Reshaping an antibody Fv against a fungal cytochrome c oxidase subunit

A lone phenylalanine stands out in the binding site of this fungal cytochrome c oxidase subunit, offering a nonpolar ring on a largely helical surface dotted with charges. All structures and outcomes described here come from prediction, and none from experiment.

Target sequence: MSDIKIETAPFDARFPHTNQTKHCWQNYVDYNKCITKNGEDFPACQQFFKAYRSLCPAEWTTKWDDAKDNGVLPFNLKP

Starting Fv: VH: QVQLVQSGAEVKKPGASVKVSCKASGYDFEAFKYHWVRQAPGQGLEWMGYIYPYYNSTEYNQKFKDRVTMTRDTSTSTVYMELSSLRSEDTAVYYCARAHDGSDGMKYWGQGTLVTVSS VL: DVVMTQSPLSLPVTLGQPASISCRSSQSLVRRNGDIPLHWFQQRPGQSPRRLIYKASERASGVPDRFSGSGSGTDFTLKISRVEAEDVGVYYCSQSFQKRPTFGGGTKVEIK

In silico complex, binder last:
């Protein structure tokens, strides 16, 4: 189903192994759920973007964004 | 309130370049894709490309790939589109448009910038 | 690239009457998650395009409820239940199923 390649450590982002990794994908998911529910202009969603931008390697978020745009991201982003 | 405010109209000669700016207001400038869409007089909409400021990455329509460059300045929340080697058929209104992802389409549009290319 | 074909090219309508615009894509626009990234834009004379409908059937904020979108797969329709004078303009469908969005050729709505 998912072709997402979450690589620089031996882990699958759907099943995170560290607190930092878990915080990264939690903020990514929370950002996307927030804007889906509240709209992309909702200021309270900004905190999640700032957090995942800081916590996540760009390689991961690039792959997640591509998967999201293709409808194959393994996370439910609907509120 | 989100607004996309573009630079003013330009008149250019064939062979010149033009650089159009699009200043975004609102939150999270980096989180969105900024598309450029042009419209020749009396014609439909033609997608030229986008820039994604967070990644500083671009995607270009192959038709324009060798002549278009899209850049951003995060400190001023501004994206730019530069089109070189202008031809008369490049006469058009150039729009910037903001989209969060591929599922929701282009939600906000700038006012458009008329670029006229004439000898 | 996905080719978007609109019909009709020109649509003269009587005020207060319904209008219907067709859009056909060269491939299915249904994602695995059920999303249908097919959008409708309105461009009034002298203005920028405005998003009317996204995801085939979702009405954008501030868009009157006389506008509705429908369809799935490759066949999509924009309907205006009762045309008003302010509805004059050109209507475009667009897909963002692929990385490179494309637009239909447009349908010019005029009051006859």
């Amino acid at each position: 189903m998912s072709d997402i390649k979450i690589e620089t450590a031996p882990f699958d982002a759907r099943f995170p192994h560290t607190n930092q990794t878990k915080h990264c994908w939690q903020n990514y998911v929370d950002y996307n759920k927030c804007i889906t529910k509240n709209g992309e202009d909702f200021p309270a969603c900004q905190q999640f973007f700032k957090a995942y931008r800081s916590l996540c390697p760009a390689e991961w978020t690039t792959k997640w964004d591509d998967a999201k745009d293709n409808g194959v991201l393994p996370f439910n982003l609907k509120p | 309130q989100v607004q996309l405010v573009q630079s003013g109209a330009e008149v250019k000669k064939p062979g010149a370049s033009v650089k159009v700016s699009c200043k975004a207001s609102g939150y999270d400038f980096e989180a969105f894709k900024y598309h450029w869409v042009r419209q020749a007089p009396g014609q439909g909409l033609e997608w030229m490309g986008y820039i994604y400021p967070y990644y500083n990455s671009t995607e270009y329509n192959q038709k324009f790939k060798d002549r278009v460059t899209m850049t951003r300045d995060t400190s001023t929340s501004t994206v730019y589109m530069e089109l070189s080697s202008l031809r008369s058929e490049d006469t058009a209104v150039y729009y910037c448009a903001r989209a969060h992802d591929g599922s929701d389409g282009m939600k906000y549009w700038g006012q458009g910038t008329l670029v006229t290319v004439s000898s | 690239d996905v080719v978007m074909t609109q019909s009709p090219l020109s649509l003269p309508v009587t005020l207060g009457q319904p209008a219907s615009i067709s859009c056909r894509s060269s491939q299915s626009l249904v994602r695995r998650n059920g999303d249908i990234p097919l959008h409708w834009f309105q461009q009034r004379p002298g203005q920028s395009p405005r998003r009317l409908i996204y995801k085939a059937s979702e009405r954008a904020s501030g868009v009157p409820d006389r506008f509705s979108g429908s369809g799935s797969g490759t066949d999509f329709t924009l309907k205006i239940s009762r045309v008003e004078a302010e509805d004059v303009g050109v209507y475009y469908c667009s897909q963002s199923f692929q990385k490179r969005p494309t637009f239909g050729g447009g349908t010019k709505v005029e009051i006859k």

The prefixes H: and L: mark the binder's heavy and light chains, and unprefixed residues belong to the target. Numbering is sequential along each chain. Every step modifies the current lead, the best design so far, and is judged against it.

Step 1. Owing to H:p.Lys33Arg/H:p.Gly102Leu, the complex is predicted to strengthen. In CDR-H1, arginine inherits the lysine's salt bridge to Asp69. In CDR-H3, leucine keeps the glycine's backbone hydrogen bond to that same aspartate and adds nonpolar bulk against it. Closer enclosure of Asp69 may outweigh the loss of the H:Tyr52 hydrogen bond to Asp65, though neither replacement can be credited alone. Both are carried forward.

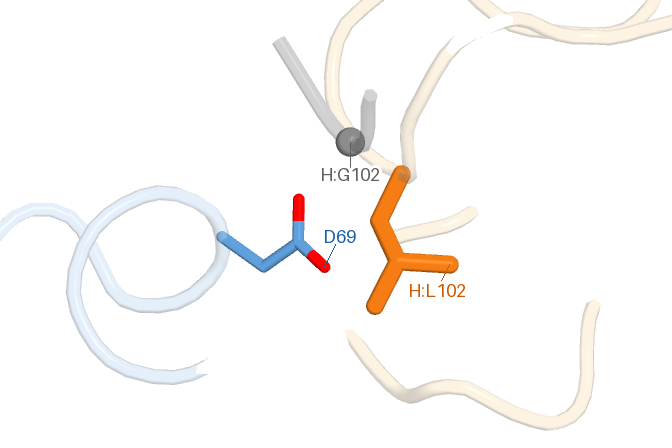
H:p.Gly102Leu beside Asp69, with the old side chain in gray, the new one in orange and target residues in blue. The close-ups each come from a single predicted structure, whose polar contacts are dashed; only those that persist from model to model count as bonds in the text.

Step 2. Per the model, L:p.Arg31Leu probably boosts affinity. This CDR-L1 arginine hydrogen-bonds to the Asp69 backbone and touches Asp69 and Asn70, whereas leucine rests on Asn70 and Gly71. Nearby, L:Asn33 gains a backbone-to-backbone hydrogen bond with Gly71, and H:Tyr52 regains its bond to Asp65. A compact nonpolar side chain may let the loop settle against this uncharged stretch. The variant becomes the current lead.

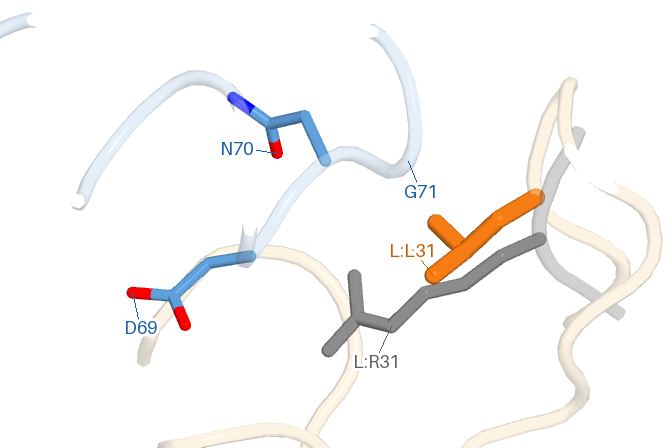
L:p.Arg31Leu with Asp69, Asn70 and Gly71.

Step 3. Note on H:p.Arg33Lys/H:p.Asp101Glu: predicted binding goes down. Both replacements conserve charge, and their salt bridges survive, from H:33 to Asp69 and from H:101 in CDR-H3 to Lys68. Elsewhere, H:His100 loses a hydrogen bond to Tyr31 and H:Lys107 its salt bridge to Asp41, while other contacts form. Side-chain shape may matter as well as charge, but the contacts give no clear explanation. The current lead stays.

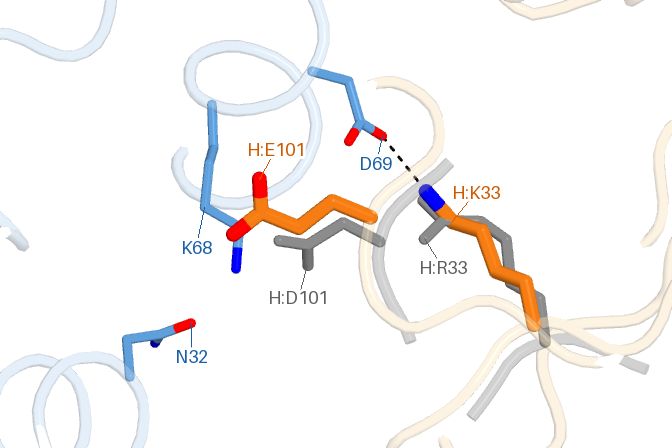
H:p.Asp101Glu and H:p.Arg33Lys with Asn32, Lys68 and Asp69.

Step 4. The H:p.Tyr55Arg/H:p.Leu102Glu variant's affinity probably sinks below that of the current lead. H:Tyr55, in CDR-H2, lies along Ala58, Thr61 and Thr62, hydrogen-bonding to both threonine backbones and to the Thr61 and Asp65 side chains. Arginine reaches Thr62 and forms a salt bridge with Asp65 but abandons the rest. H:Glu102 meanwhile puts a negative charge beside Asp69. Lost coverage and repulsion are both plausible costs, and neither replacement is kept.

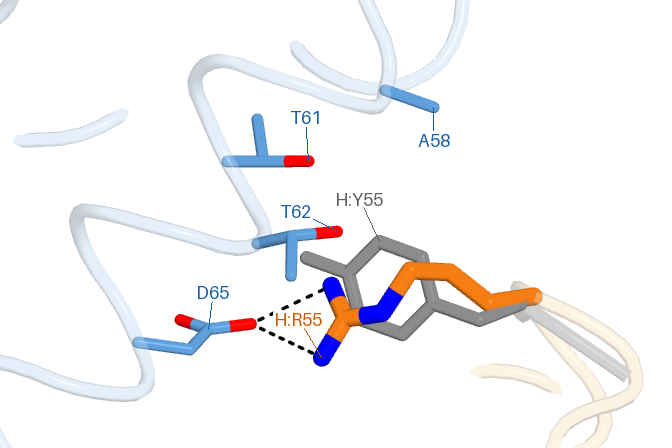
H:p.Tyr55Arg with Ala58, Thr61, Thr62 and Asp65.

Step 5. The H:p.Tyr52Phe/H:p.Tyr54Gln variant looks, in the model, like neither a better nor a worse binder than the current lead. Without a hydroxyl, H:Phe52 touches Asp65 but cannot hydrogen-bond to it. H:Gln54 preserves the tyrosine's contact with Phe49 and Arg53 and adds a hydrogen bond to the target's Tyr52. These CDR-H2 positions may be tolerant, or the changes may cancel. The current lead is retained.

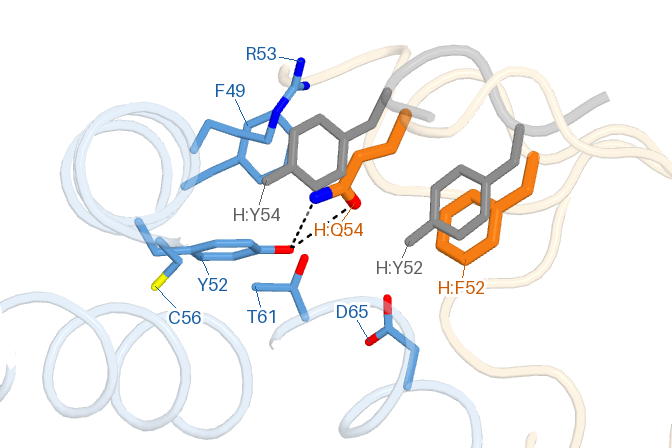
H:p.Tyr54Gln and H:p.Tyr52Phe with Phe49, Tyr52, Arg53 and Asp65.

Step 6. Owing to H:p.His100Thr/L:p.Leu31Ser, the modelled complex weakens sharply. In the current lead, the CDR-H3 histidine sits against Tyr31, Ile35 and Glu40, hydrogen-bonding to Tyr31, while the leucine covers Asn70 and Gly71. The variant cannot be placed reliably on the target, so its contacts are unknown. Shrinking both side chains may remove support from two separate patches at once. The pair is dropped.

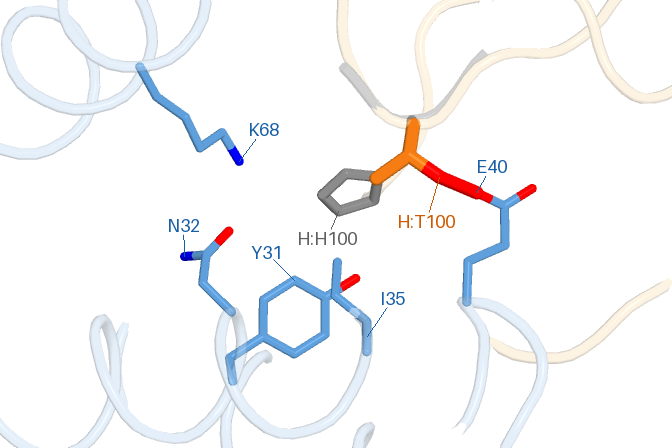
H:p.His100Thr with Tyr31, Ile35 and Glu40.

Step 7. Per the model, H:p.Arg33Asn/H:p.Tyr55Ser probably lowers affinity by a wide margin. Asparagine, short and neutral, gives up the Asp69 salt bridge and finds no lasting partner. Serine only grazes Thr62, leaving the tyrosine's hydrogen-bond network unfilled. Having a hydroxyl is apparently of little use without the ring that carries it to the helix, although the two losses cannot be weighed separately. The current lead stands.

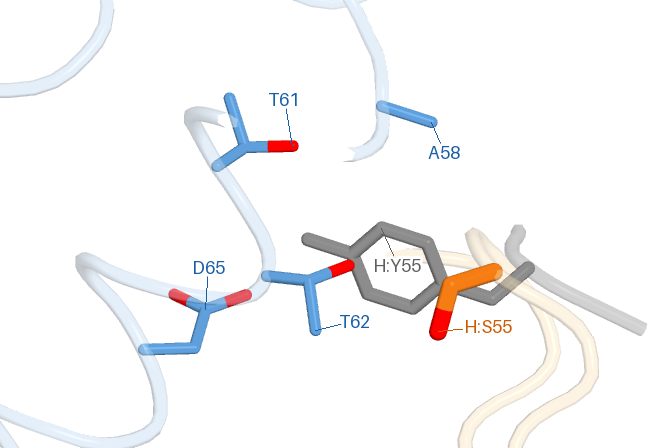
H:p.Tyr55Ser with Ala58, Thr61, Thr62 and Asp65.

Step 8. Note on L:p.Arg32Asn: predicted binding stays put. Arginine and asparagine both lean on Val72 from CDR-L1, and nothing else shifts. Valine offers no partner for a charge, which probably explains why removing one makes so little difference. The replacement is not adopted.

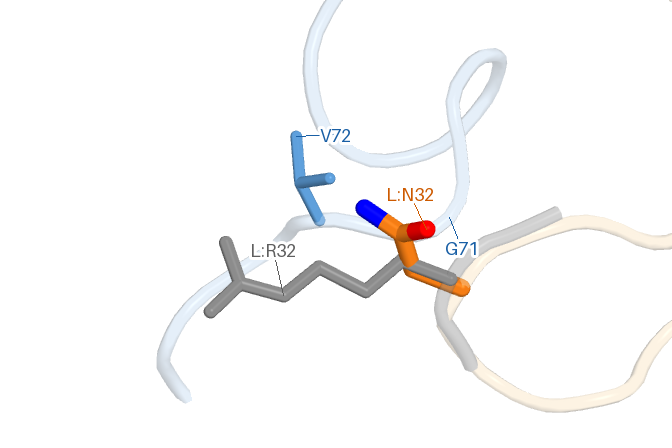
L:p.Arg32Asn with Gly71 and Val72.

Step 9. The H:p.Ala31Arg/H:p.His100Phe/H:p.Tyr108Thr/L:p.Arg32Glu variant's affinity probably rises above that of the current lead. In CDR-H1, alanine touches only Phe49. Arginine also reaches Tyr31, hydrogen-bonds to Tyr52 and forms a salt bridge with Asp65, despite approaching the like-charged Lys68. H:Phe100 fills the histidine's place against Tyr31, Ile35 and Glu40 without its hydrogen bond, and H:Asp28 now bonds to Tyr31. H:Thr108, at the end of CDR-H3, gives up the tyrosine's hold on Asp41, which the H:Tyr27 backbone now engages. L:Glu32 still touches Val72. The arginine's reach and the more hydrophobic ring are plausible sources of the gain, but neither is isolated. All four replacements enter the current lead.

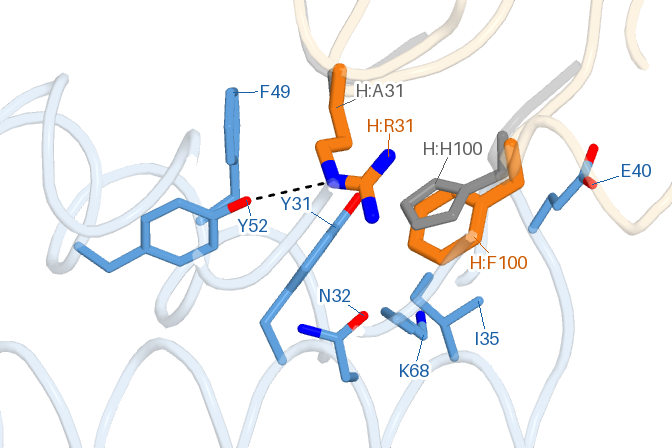
H:p.His100Phe and H:p.Ala31Arg with Tyr31, Ile35, Glu40, Phe49, Tyr52 and Lys68.

Step 10. The H:p.Asp28Tyr/H:p.Tyr55Phe/H:p.Asp101Pro/L:p.Asn33Phe variant looks, in the model, like a far worse binder than the current lead. No trustworthy arrangement of the complex emerges. The replacements remove the CDR-H1 carboxylate beside Tyr31, the hydroxyl facing Thr61 and Asp65, and the charge paired with Lys68. They also put a bulky ring where CDR-L1 meets the Gly71 backbone. Any of these could be responsible, and none is kept.

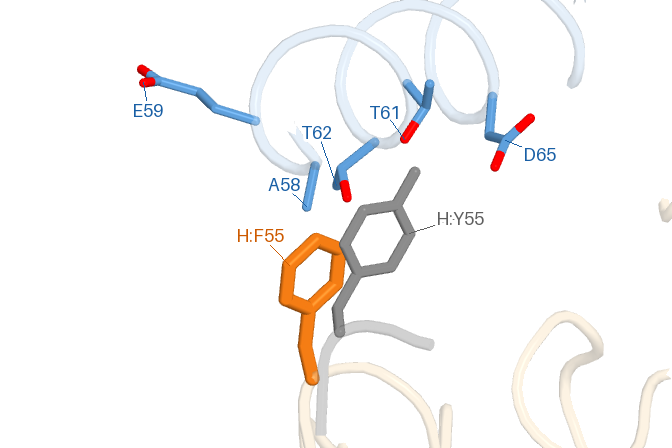
H:p.Tyr55Phe with Ala58, Thr61, Thr62 and Asp65.

Step 11. Owing to H:p.Gly26Val/H:p.Asp101Pro, the predicted complex weakens greatly. H:Gly26, at the start of CDR-H1, only brushes Asp41, while H:Asp101 pairs with Lys68. Again the model finds no dependable binding position. Proline, shared with step 10, removes the charge and constrains the CDR-H3 backbone, making it a suspect, but valine may also strain a turn suited to glycine. The current lead is unchanged.

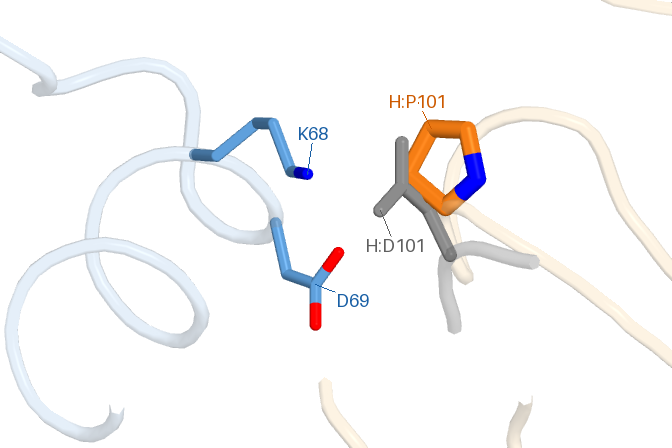
H:p.Asp101Pro with Lys68 and Asp69.

Step 12. Per the model, H:p.Gly26Tyr probably lowers affinity. The ring makes no sustained contact with the target, and neighboring H:Tyr27 loses its hold on Asp41, including the backbone hydrogen bond. Glycine seems to matter for the loop shape it permits, which would also fit the valine result. The glycine stays.

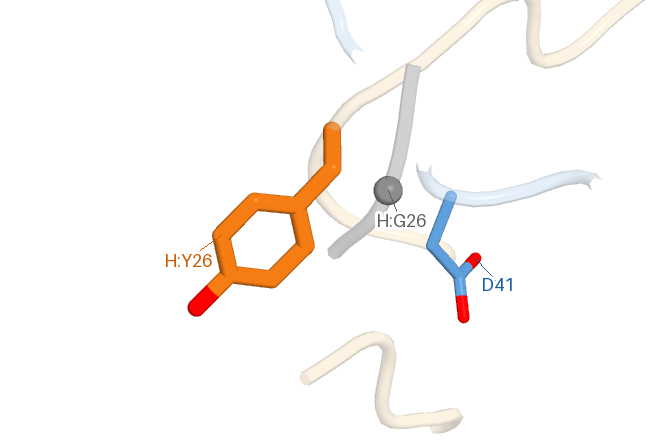
H:p.Gly26Tyr near Asp41.

Step 13. Note on H:p.Arg33His/H:p.Tyr52Arg/H:p.Tyr55His/H:p.Asp101His: predicted binding goes down steeply. H:His33 scarcely reaches Asp69, H:His55 holds only Thr62, and H:His101 touches Lys68 without a salt bridge. H:Arg52 trades the Asp65 hydrogen bond for a salt bridge to Asp66. That new pairing apparently cannot offset histidines that are mostly neutral and shorter than the arginine and tyrosine they replace. The set is discarded.

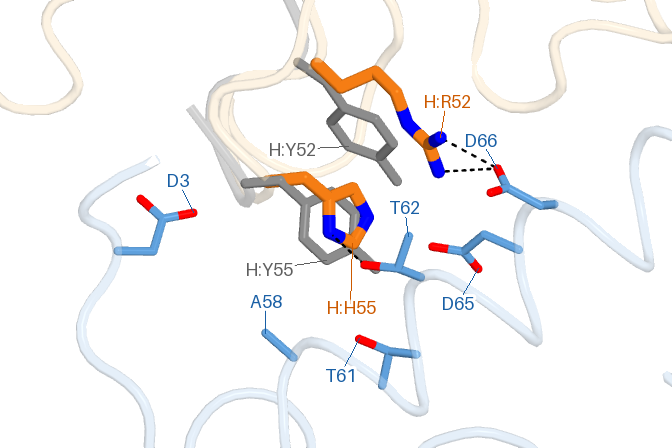
H:p.Tyr55His and H:p.Tyr52Arg with Thr61, Thr62, Asp65 and Asp66.

Step 14. The H:p.Arg98Tyr variant's affinity probably sinks below that of the current lead. From the base of CDR-H3, arginine forms salt bridges with both Glu40 and Asp41, whereas tyrosine just skims Glu40. Asp41 also loses its contact with framework residue H:Val2 and its hydrogen bond to H:Tyr27, though it gains one from the H:Gln1 backbone. This single replacement suggests that the acidic loop needs a positive partner, and the arginine remains.

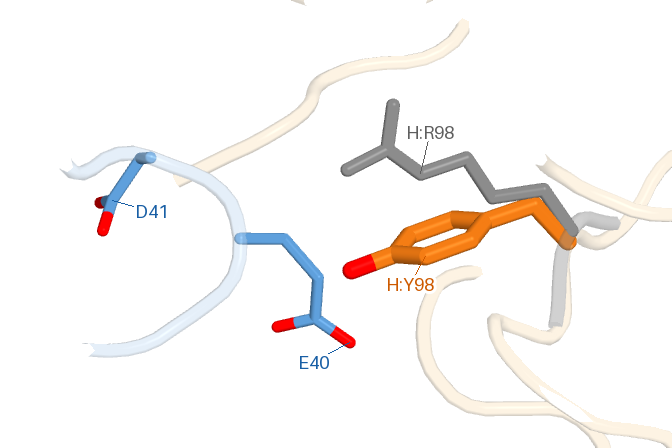
H:p.Arg98Tyr with Glu40 and Asp41.

Step 15. The H:p.Asp101Val/L:p.Leu31Arg variant looks, in the model, like a much worse binder than the current lead. Valine touches Lys68 but cannot pair with its charge. The restored arginine bonds to the Asp69 backbone again and lets go of Gly71, while L:Glu32 leaves Val72. Step 2 already favors leucine here, and losing the Lys68 salt bridge may add to the cost. Neither replacement is retained.

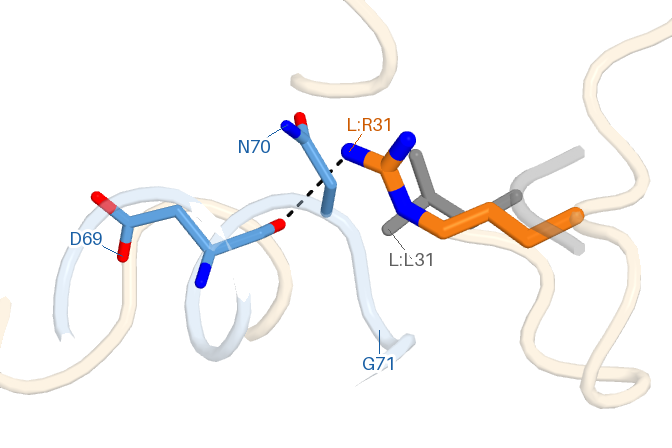
L:p.Leu31Arg with Asp69, Asn70 and Gly71.

Step 16. With H:p.Phe100Tyr, the complex is predicted to hold about as well as before. The ring keeps its contacts with Tyr31, Ile35 and Glu40, and the hydroxyl adds a hydrogen bond to Asn32. That bond may merely repay the cost of taking the hydroxyl out of water. Phenylalanine stays.

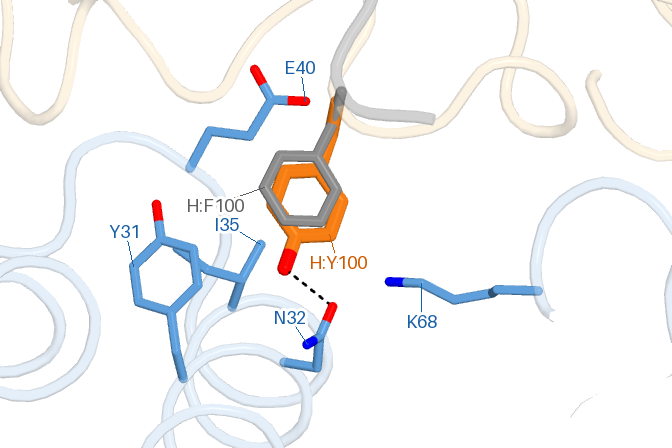
H:p.Phe100Tyr with Tyr31, Asn32, Ile35 and Glu40.

The best design overall comes from step 9 and includes the replacements of steps 1 and 2. It is predicted to bind far better than the starting Fv, with a confidently modelled interface.

Final Fv: VH: QVQLVQSGAEVKKPGASVKVSCKASGYDFERFRYHWVRQAPGQGLEWMGYIYPYYNSTEYNQKFKDRVTMTRDTSTSTVYMELSSLRSEDTAVYYCARAFDLSDGMKTWGQGTLVTVSS VL: DVVMTQSPLSLPVTLGQPASISCRSSQSLVLENGDIPLHWFQQRPGQSPRRLIYKASERASGVPDRFSGSGSGTDFTLKISRVEAEDVGVYYCSQSFQKRPTFGGGTKVEIK

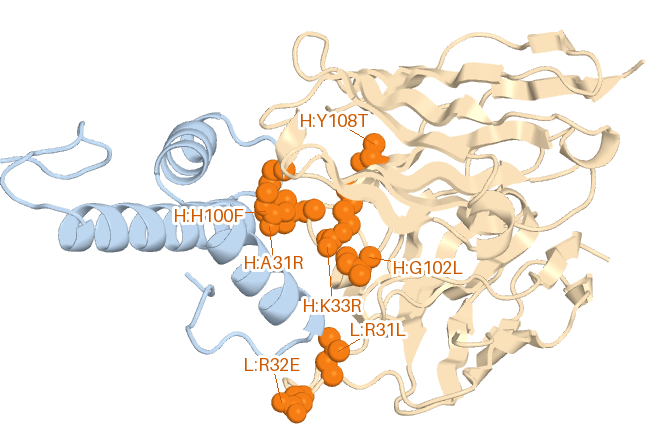
The whole final complex, with the target in pale blue, the binder in pale orange and side chains that differ from the start as orange spheres.

The predictions favor a binder that matches this target's charges patch by patch. H:Arg98 serves Glu40 and Asp41, H:Arg33 serves Asp69, and H:Arg31 reaches from Phe49 to Asp65. Acidic side chains face the basic ones, H:Glu30 at Arg53 and H:Asp101 at Lys68. Every variant replacing H:Asp101 fares worse, though always alongside other changes.

Among these charges, the predictions favor rings and compact nonpolar groups: tyrosine at H:55 along Ala58, Thr61 and Thr62, phenylalanine or tyrosine at H:100 against Tyr31 and Ile35, and leucine at H:102 and L:31 along the stretch from Asp69 to Gly71. The best single-replacement evidence supports L:Leu31, H:Arg98 and H:Gly26. L:32 appears permissive, as may be H:52 and H:54 for suitable substitutes.

The predictions argue against bulk at H:26, proline at H:101, an acid at H:102, and small or neutral stand-ins for the side chains at H:33, H:55 and H:100, with the caution that most of these occur only in combinations. An extra hydrogen bond or salt bridge does not by itself promise better predicted binding, especially when it displaces a side chain that already fits.